Fitting an antibody to a charged surface on a bacterial regulator

A surface crowded with charged and polar groups is comfortable in water, and a binder has to make up for the water it displaces. This site, on a putative transcriptional regulator from Pseudomonadota, mixes arginines and acidic residues with small nonpolar patches across helices and loops.

Target sequence: MDKVTLQTKLGTAVRERRQALEYSQDTFADAIGMHRAYYSAIERGERNVTLATLAKVAEGLDMPIAALMAQAKL

Starting antibody Fv: VH: QVQLVQSGAEVKKPGASVKVSCKASGYTFTDYGMHWVRQAPGQGLEWMGRIGLYYGATKYAPRLQDRVTMTRDTSTSTVYMELSSLRSEDTAVYYCARQGLSTPSYWGQGTTVTVSS VL: DVVMTQSPLSLPVTLGQPASISCKSSQSLVDSDGERNLNWFQQRPGQSPRRLIYEASNRISGVPDRFSGSGSGTDFTLKISRVEAEDVGVYYCMQRGNDSHTFGQGTRLEIK

This is the structural model for those sequences.
């Protein structure tokens, strides 16, 4: 997968799902036990997350990883 | 066309429970969460909680969390809100609402629940 | 719990005149990416509420441009530049969070 493209598509899908659930960014990060700055960077596509981190995010978004990847067009 | 259709009005005695349904149509059910908001007669809006529709994860308003249960049935695209140990203060119109940040919000027509002795 | 305080609670307005509604939160509603977690809703008599404004200042599609929102931090304002008869109703601000959402008390707008 090309460099920033993977991270950007995933970050956009994560942000869109969070917004569809009506969560604020900062309180969502708190709820999943993630530093706010780190979480916001995921949404901006600035992080290459591990599978463990992705699983934590997807669980908080009430969504399986496979569905989140499909929304990201990955 | 997005629609949220709620079950009909209910009259209950104190101490009973009520279960209100909200059937969604016109969109992919699991793409959004569902929120419940109530409004006592002549009063403002009170958020009760929300449910994610993929796995059913819930968050409830702290004042209600001991008495409210939200569930969903993905096969019928229906969300349920159950409020137990009813009091006269629970008399209200109960709304389900699907909301996204930048999309139009969609609200059910409301379900009047009257709790009287 | 985040407390949302609206003023005024009752707002009689002459048709064609501006209206302004204030909403104050007990905590900042601005997150790390600058999202402002403040919404405005309108409830016309006998109807379900509808969202007018998201992220403090963005109109929902189909909402007339006479409605505008502003503010940041803890202080937010909804303005109607020229009140029309169809604007009668109760207006609510709402904060958006993961743990809870909180509505203000409501502002009843009436034509005098």
């Amino acid at each position: 997968m090309d460099k920033v493209t993977l991270q950007t598509k995933l970050g956009t899908a994560v942000r869109e799902r969070r917004q569809a659930l009506e969560y604020s960014q900062d309180t969502f990060a708190d709820a999943i036990g993630m530093h706010r700055a780190y979480y916001s960077a995921i949404e901006r596509g600035e992080r290459n997350v591990t599978l463990a981190t992705l699983a934590k995010v997807a669980e908080g978004l009430d969504m399986p990883i496979a569905a989140l990847m499909a929304q990201a067009k990955l | 066309q997005v629609q949220l259709v709620q079950s009909g009005a209910e009259v209950k005695k104190p101490g009973a429970s009520v279960k209100v349904s909200c059937k969604a149509s016109g969109y992919t059910f699991t793409d959004y969460g569902m929120h419940w908001v109530r409004q006592a007669p002549g009063q403002g809006l009170e958020w009760m909680g929300r449910i994610g529709l993929y796995y059913g994860a819930t968050k409830y308003a702290p004042r209600l969390q001991d008495r409210v249960t939200m569930t969903r049935d993905t096969s019928t695209s229906t969300v349920y809100m159950e409020l137990s140990s009813l009091r006269s203060e629970d008399t209200a119109v109960y709304y389900c609402a699907r909301q996204g940040l930048s999309t139009p919000s969609y609200w059910g027509q409301g379900t009047t629940v009257t709790v009287s002795s | 719990d985040v407390v949302m305080t609206q003023s005024p609670l009752s707002l009689p307005v002459t048709l064609g005149q501006p209206a302004s509604i204030s909403c104050k939160s007990s905590q900042s509603l601005v997150d790390s990416d600058g999202e402002r977690n403040l919404n405005w809703f309108q409830q016309r008599p006998g109807q379900s509420p509808r969202r007018l404004i998201y992220e403090a200042s963005n109109r929902i599609s189909g909402v007339p441009d006479r409605f505008s929102g502003s503010g940041s931090g803890t202080d937010f304002t909804l303005k109607i530049s020229r009140v029309e008869a169809e604007d009668v109703g109760v207006y609510y601000c709402m904060q958006r969070g993961n743990d809870s959402h909180t509505f203000g008390q409501g502002t009843r707008l009436e034509i005098k």

All structures and binding effects described here are computed, and none is measured. Numbering is sequential along each chain. Antibody residues are labelled heavy or light, and unlabelled residues belong to the target.

The first step applies heavy p.Gly33Pro, heavy p.Gln99Gly and light p.Asp31Gln to the starting design. Heavy Gly33 grazes Ala20 and Leu21, and heavy Gln99 rests against Glu22. Light Asp31 hydrogen-bonds to the Gln25 backbone, close to the similarly charged Asp26. The combination is predicted to be strongly beneficial and becomes the current lead. The proline settles against Ala20 and Leu21, whose backbones gain hydrogen bonds from heavy His35 and heavy Arg50, while the new glutamine bonds to Ser24 and the Asp26 backbone. A closer fit around this helix end may explain the gain, though no single substitution can claim it.

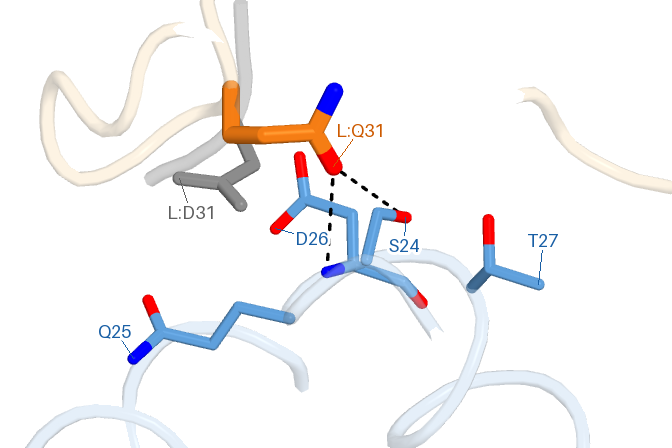
Light p.Asp31Gln beside Ser24, Gln25 and Asp26, with the old side chain gray, the new one orange and target residues blue. Throughout, dashed lines are the polar contacts of just the one model drawn; the text follows the consensus of the predictions, so the two can differ.

Next come heavy p.Tyr54Val and light p.Asn37Ser. The tyrosine, in CDR-H2, covers Met63, Pro64 and Ala67, and the asparagine brushes Ser24. This pair is predicted to be severely damaging. Valine misses Met63 and Ala67, and heavy Gly56 and heavy Ala57 lose their backbone bonds to Asp62, suggesting a less securely seated loop.

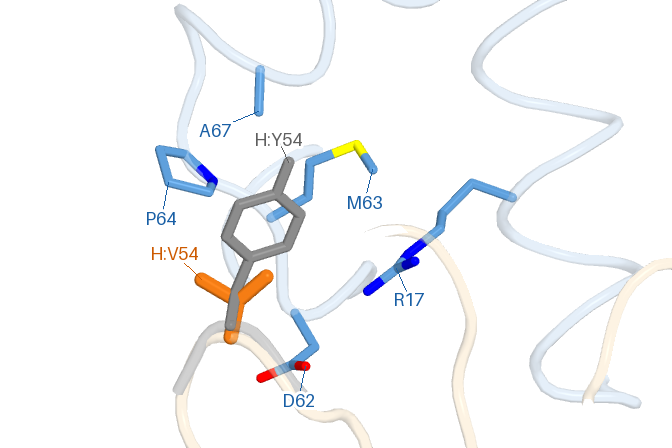
Heavy p.Tyr54Val near Asp62, Met63, Pro64 and Ala67.

Heavy p.Gly99Trp and light p.Glu35Trp replace a CDR-H3 glycine that skims Ala20 and a CDR-L1 glutamate that forms a salt bridge with Arg18. The predicted effect is highly deleterious. The variant cannot be placed on the target with confidence, so crowding and a lost charge pair are only possible explanations.

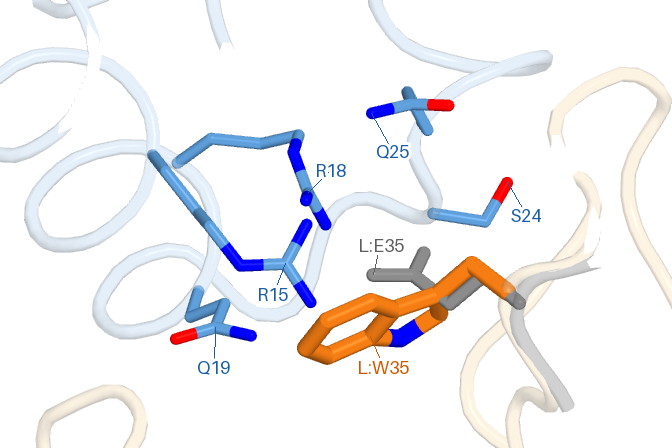
Light p.Glu35Trp near Arg15, Arg18 and Gln25, with the variant laid onto the earlier design's pose.

The following step pairs heavy p.Ala57Thr with light p.Asn98Asp. The alanine bonds to Asp62 through its backbone, and the asparagine, in CDR-L3, bonds to Thr27. Together they are predicted to be advantageous, and both are kept. Threonine preserves the backbone bond and adds one from its hydroxyl to Asp62, while the new aspartate has no stable partner. Fuller bonding of Asp62 is a plausible cause, but the two effects are not separated.

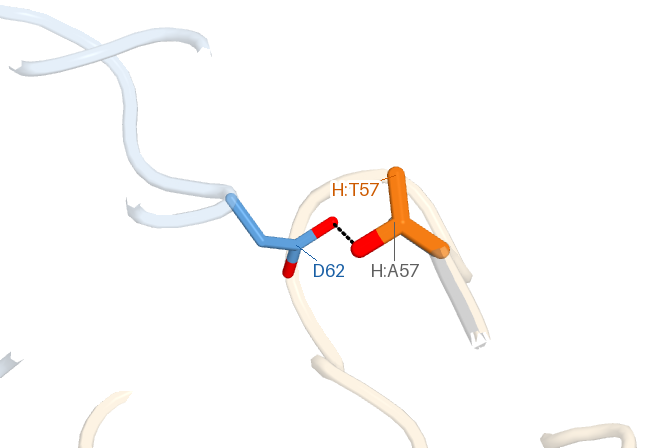
Heavy p.Ala57Thr beside Asp62.

Light p.Gln31Asp restores the starting residue, alongside light p.Gly97Ala. The glutamine bonds to Ser24 and the Asp26 backbone, while the glycine lightly touches Ser24 and Thr27. Predicted to be beneficial, the pair enters the current lead. The aspartate bonds to the backbones of Gln25 and Asp26, and the alanine stays at the margin. Backbone NH groups suit a carboxylate and may offset repulsion from Asp26, or alanine may help by stiffening CDR-L3.

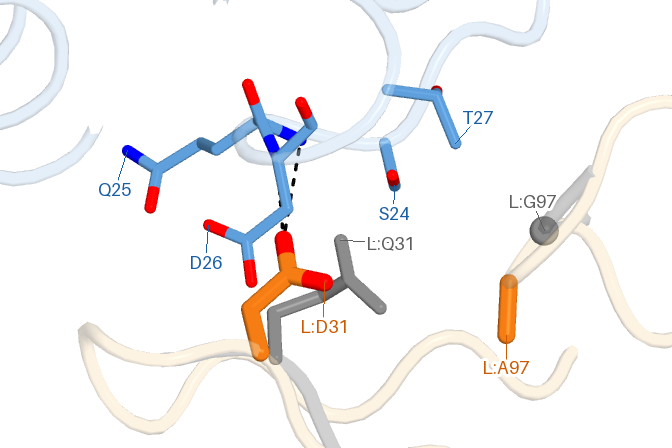
Light p.Gln31Asp and light p.Gly97Ala along Ser24 to Thr27.

Heavy p.Tyr54Trp changes the ring lying over Asp62, Met63, Pro64 and Ala67, while light p.Tyr54Asn changes a framework residue just reaching Gln19. The result is predicted to be neutral, and the current lead stands. Tryptophan covers the same residues, so the larger ring seems to offer nothing extra, and the asparagine remains peripheral.

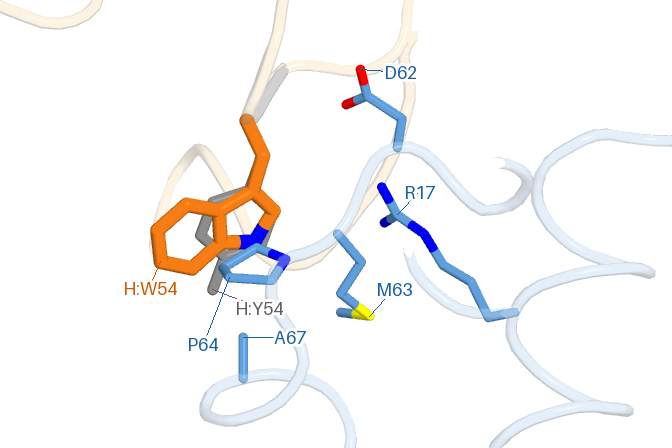
Heavy p.Tyr54Trp over Asp62, Met63, Pro64 and Ala67.

The same heavy tyrosine changes in heavy p.Tyr54Arg, joined by light p.His101Tyr at a histidine bonded to the Glu22 backbone. This step is predicted to be strongly deleterious. Light Tyr101 retains the Glu22 contacts, but the arginine gives up Met63 and Ala67, and heavy Gly56 lets go of Asp62. A flexible, charged side chain may be a poor cover for this patch, although the bulkier light residue could also contribute.

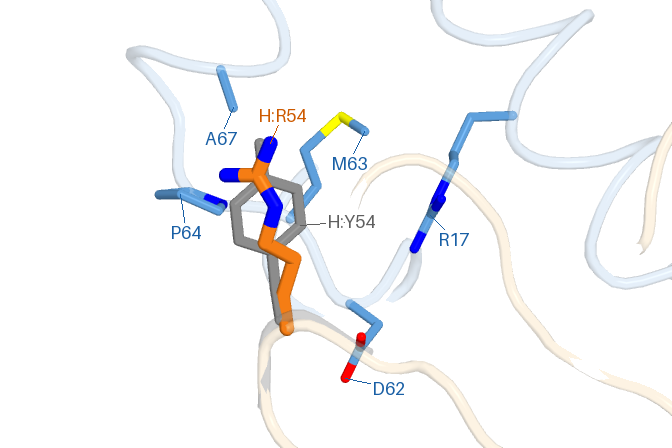
Heavy p.Tyr54Arg near Arg17, Asp62 and Pro64.

Heavy p.Tyr55Phe removes a hydroxyl from a ring resting on Asp62, Met63 and Pro64, and light p.Asp33Tyr replaces the salt-bridge partner of Arg44. The pair is predicted to be tolerated, without a gain, and is not kept. Phenylalanine preserves the packing, so the hydroxyl looks dispensable. Light Tyr33 lies against Arg36, Ala37 and Ser40, perhaps making up for the lost bridge.

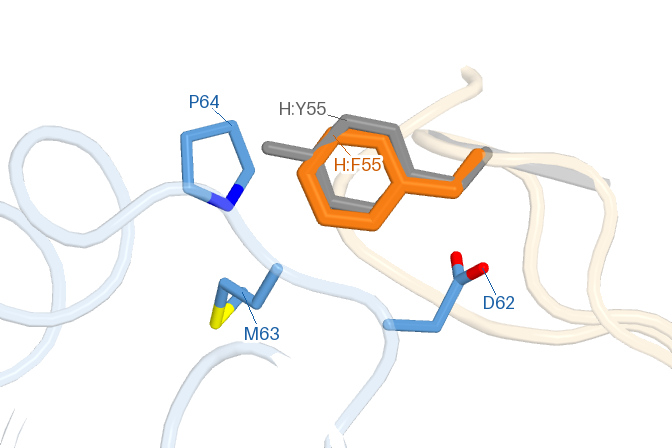
Heavy p.Tyr55Phe beside Asp62, Met63 and Pro64.

Another step combines heavy p.Asp31Trp, where the backbone bonds to Arg17, with heavy p.Tyr54Ser, removing the ring over Met63, Pro64 and Ala67. Its predicted effect is neutral, leaving the current lead in place. Serine loses that packing but adds a hydrogen bond to the Asp62 backbone, and tryptophan reaches Ala70 and Gln71. Either addition might compensate for the missing ring.

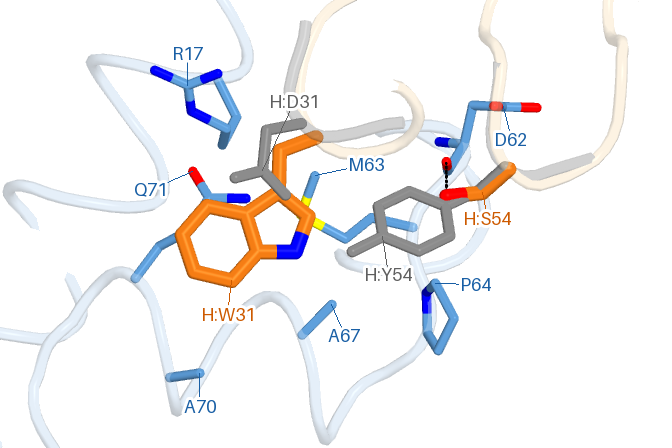
Heavy p.Tyr54Ser and heavy p.Asp31Trp with Arg17, Asp62, Ala70 and Gln71.

Heavy p.Tyr55Asn and light p.Asp31Gly replace a ring against Met63 and Pro64 and a carboxylate bonded to the Gln25 and Asp26 backbones. These are predicted to be tolerated, with no advantage, and are not carried forward. The asparagine holds only Asp62, backbone bond included, and the glycine hardly meets Asp26. Neither old side chain appears essential, and relief of repulsion from Asp26 may balance the lost bonds.

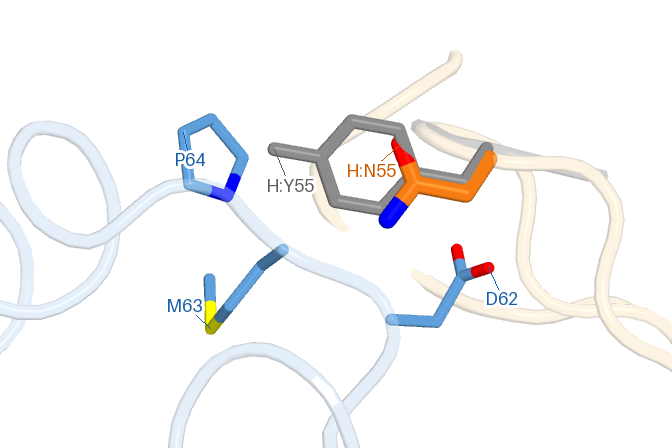
Heavy p.Tyr55Asn near Asp62, Met63 and Pro64.

With heavy p.Pro33Ile and heavy p.Tyr54Leu, the proline on Ala20 and Leu21 changes together with the tyrosine that reaches Ala67. The variant is predicted to be badly damaged. Isoleucine keeps only Leu21, leucine falls short of Ala67, and heavy His35 loses its hold on Ala20 and Leu21. Shape seems to matter here beyond simple hydrophobicity.

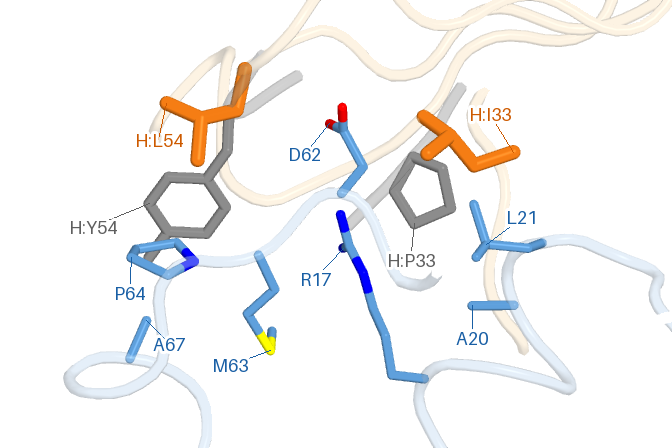
Heavy p.Tyr54Leu and heavy p.Pro33Ile with Ala20, Leu21, Pro64 and Ala67.

Heavy p.Tyr54Leu then replaces that same ring alongside light p.Arg96Ser, at an arginine that sits near Arg18 and forms a salt bridge with Glu22. A strongly deleterious effect is predicted. Leucine again misses Ala67, and serine only brushes Glu22 and Ser24. The lost packing, the lost bridge or both probably outweigh any eased repulsion from Arg18.

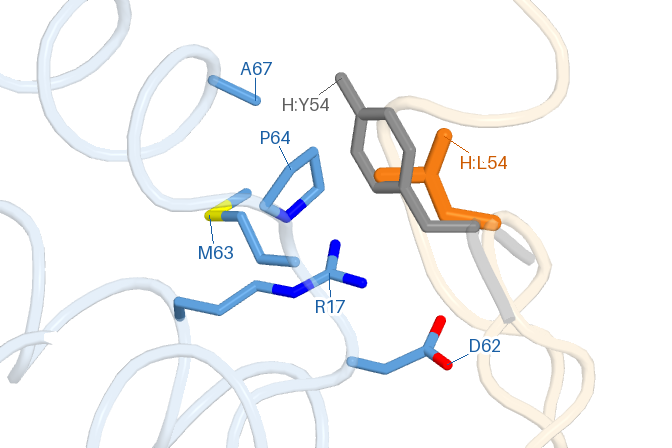
Heavy p.Tyr54Leu beside Met63, Pro64 and Ala67.

Light p.Asn37Ile and light p.Asp98Ile alter an asparagine resting on Ser24 and an aspartate at the edge of Thr27. They are predicted to be damaging, though less so than the preceding pair. The isoleucines make much the same contacts as the residues they replace, so the contacts do not explain the decline.

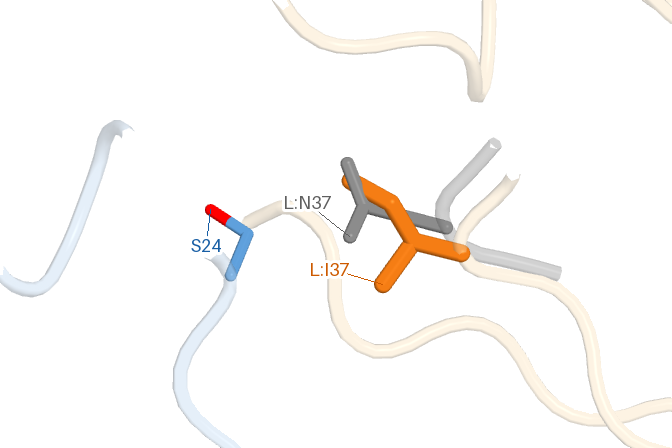
Light p.Asn37Ile next to Ser24.

In light p.Glu35Gln and light p.Glu55Trp, the first glutamate pairs with Arg15 and Arg18, while the second pairs with Arg15 and bonds to Gln19. Replacing both is predicted to be severely damaging. Glutamine finds no lasting contact, tryptophan merely leans on Gln19, and heavy-chain contacts around Ala20 and Leu21 fall away. Losing the negative charge opposite the arginines is a likely cause.

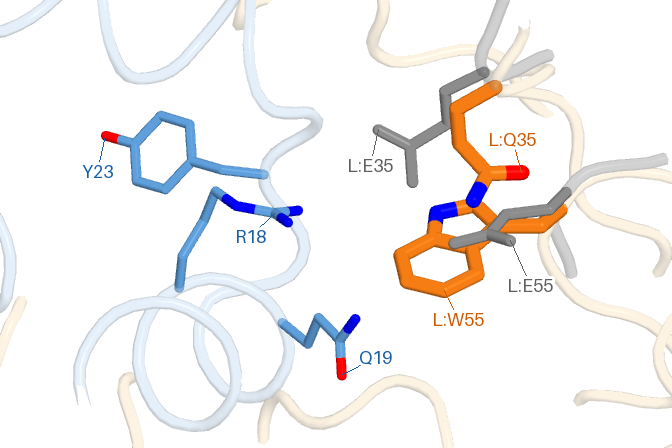
Light p.Glu55Trp and light p.Glu35Gln near Arg18, Gln19 and Tyr23, with the old binder laid onto the new pose.

Heavy p.Pro33Leu and heavy p.Gly100Met change the proline against Ala20 and Leu21 and a glycine grazing Ala20. The step is predicted to be highly deleterious. Leucine touches Arg17 as well as Ala20 and Leu21, but methionine finds no consistent partner and heavy His35 loses Leu21. Proline and glycine both have unusual backbone preferences, so altered loop shape may be responsible.

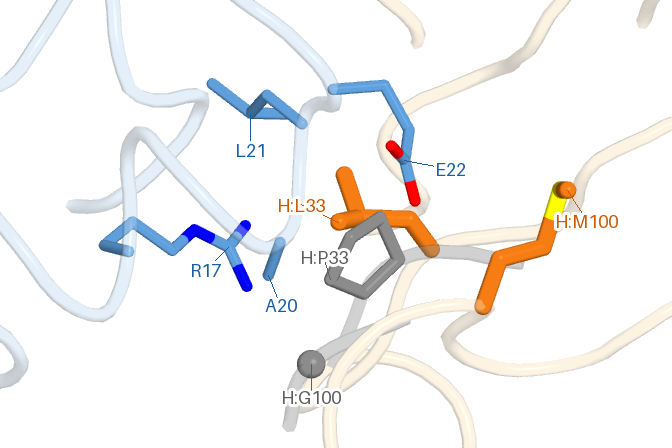
Heavy p.Pro33Leu and heavy p.Gly100Met around Arg17, Ala20, Leu21 and Glu22.

The best design overall is the lead from the fifth step, predicted to be far better than the start. It carries heavy p.Gly33Pro, p.Ala57Thr and p.Gln99Gly, plus light p.Gly97Ala and p.Asn98Asp.

Its sequence: VH: QVQLVQSGAEVKKPGASVKVSCKASGYTFTDYPMHWVRQAPGQGLEWMGRIGLYYGTTKYAPRLQDRVTMTRDTSTSTVYMELSSLRSEDTAVYYCARGGLSTPSYWGQGTTVTVSS VL: DVVMTQSPLSLPVTLGQPASISCKSSQSLVDSDGERNLNWFQQRPGQSPRRLIYEASNRISGVPDRFSGSGSGTDFTLKISRVEAEDVGVYYCMQRADDSHTFGQGTRLEIK

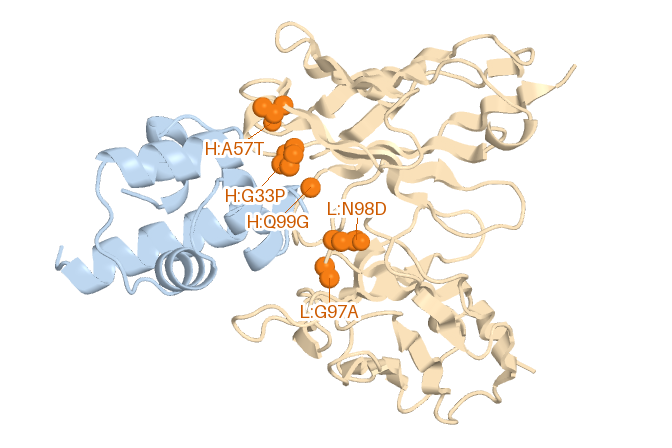
The whole final complex, with the target pale blue, the binder pale orange and side chains that differ from the start as orange spheres.

Against this target, the predictions favor a close fit at Ala20 and Leu21, with heavy Pro33 and heavy His35 making contact and glycines at heavy 99 and 100. They favor surrounding Asp62 with backbone hydrogen bonds from heavy 53 to 57, joined by a threonine hydroxyl. Heavy 54 suits an aromatic ring reaching Ala67, although serine is tolerated alongside heavy Trp31. Charges are best matched locally, with light Glu35 and light Glu55 facing the Arg15 and Arg18 patch, and light Arg51 and light Arg96 facing Glu22.

Heavy 55, light 31 and light 33 appear more forgiving. The predictions disfavor combinations that put bulk at heavy 99 or 100, replace heavy Pro33, remove those matched charges, put isoleucines at light 37 and 98, or place valine, leucine or arginine at heavy 54. Because every step changes several residues, each of these preferences remains an inference.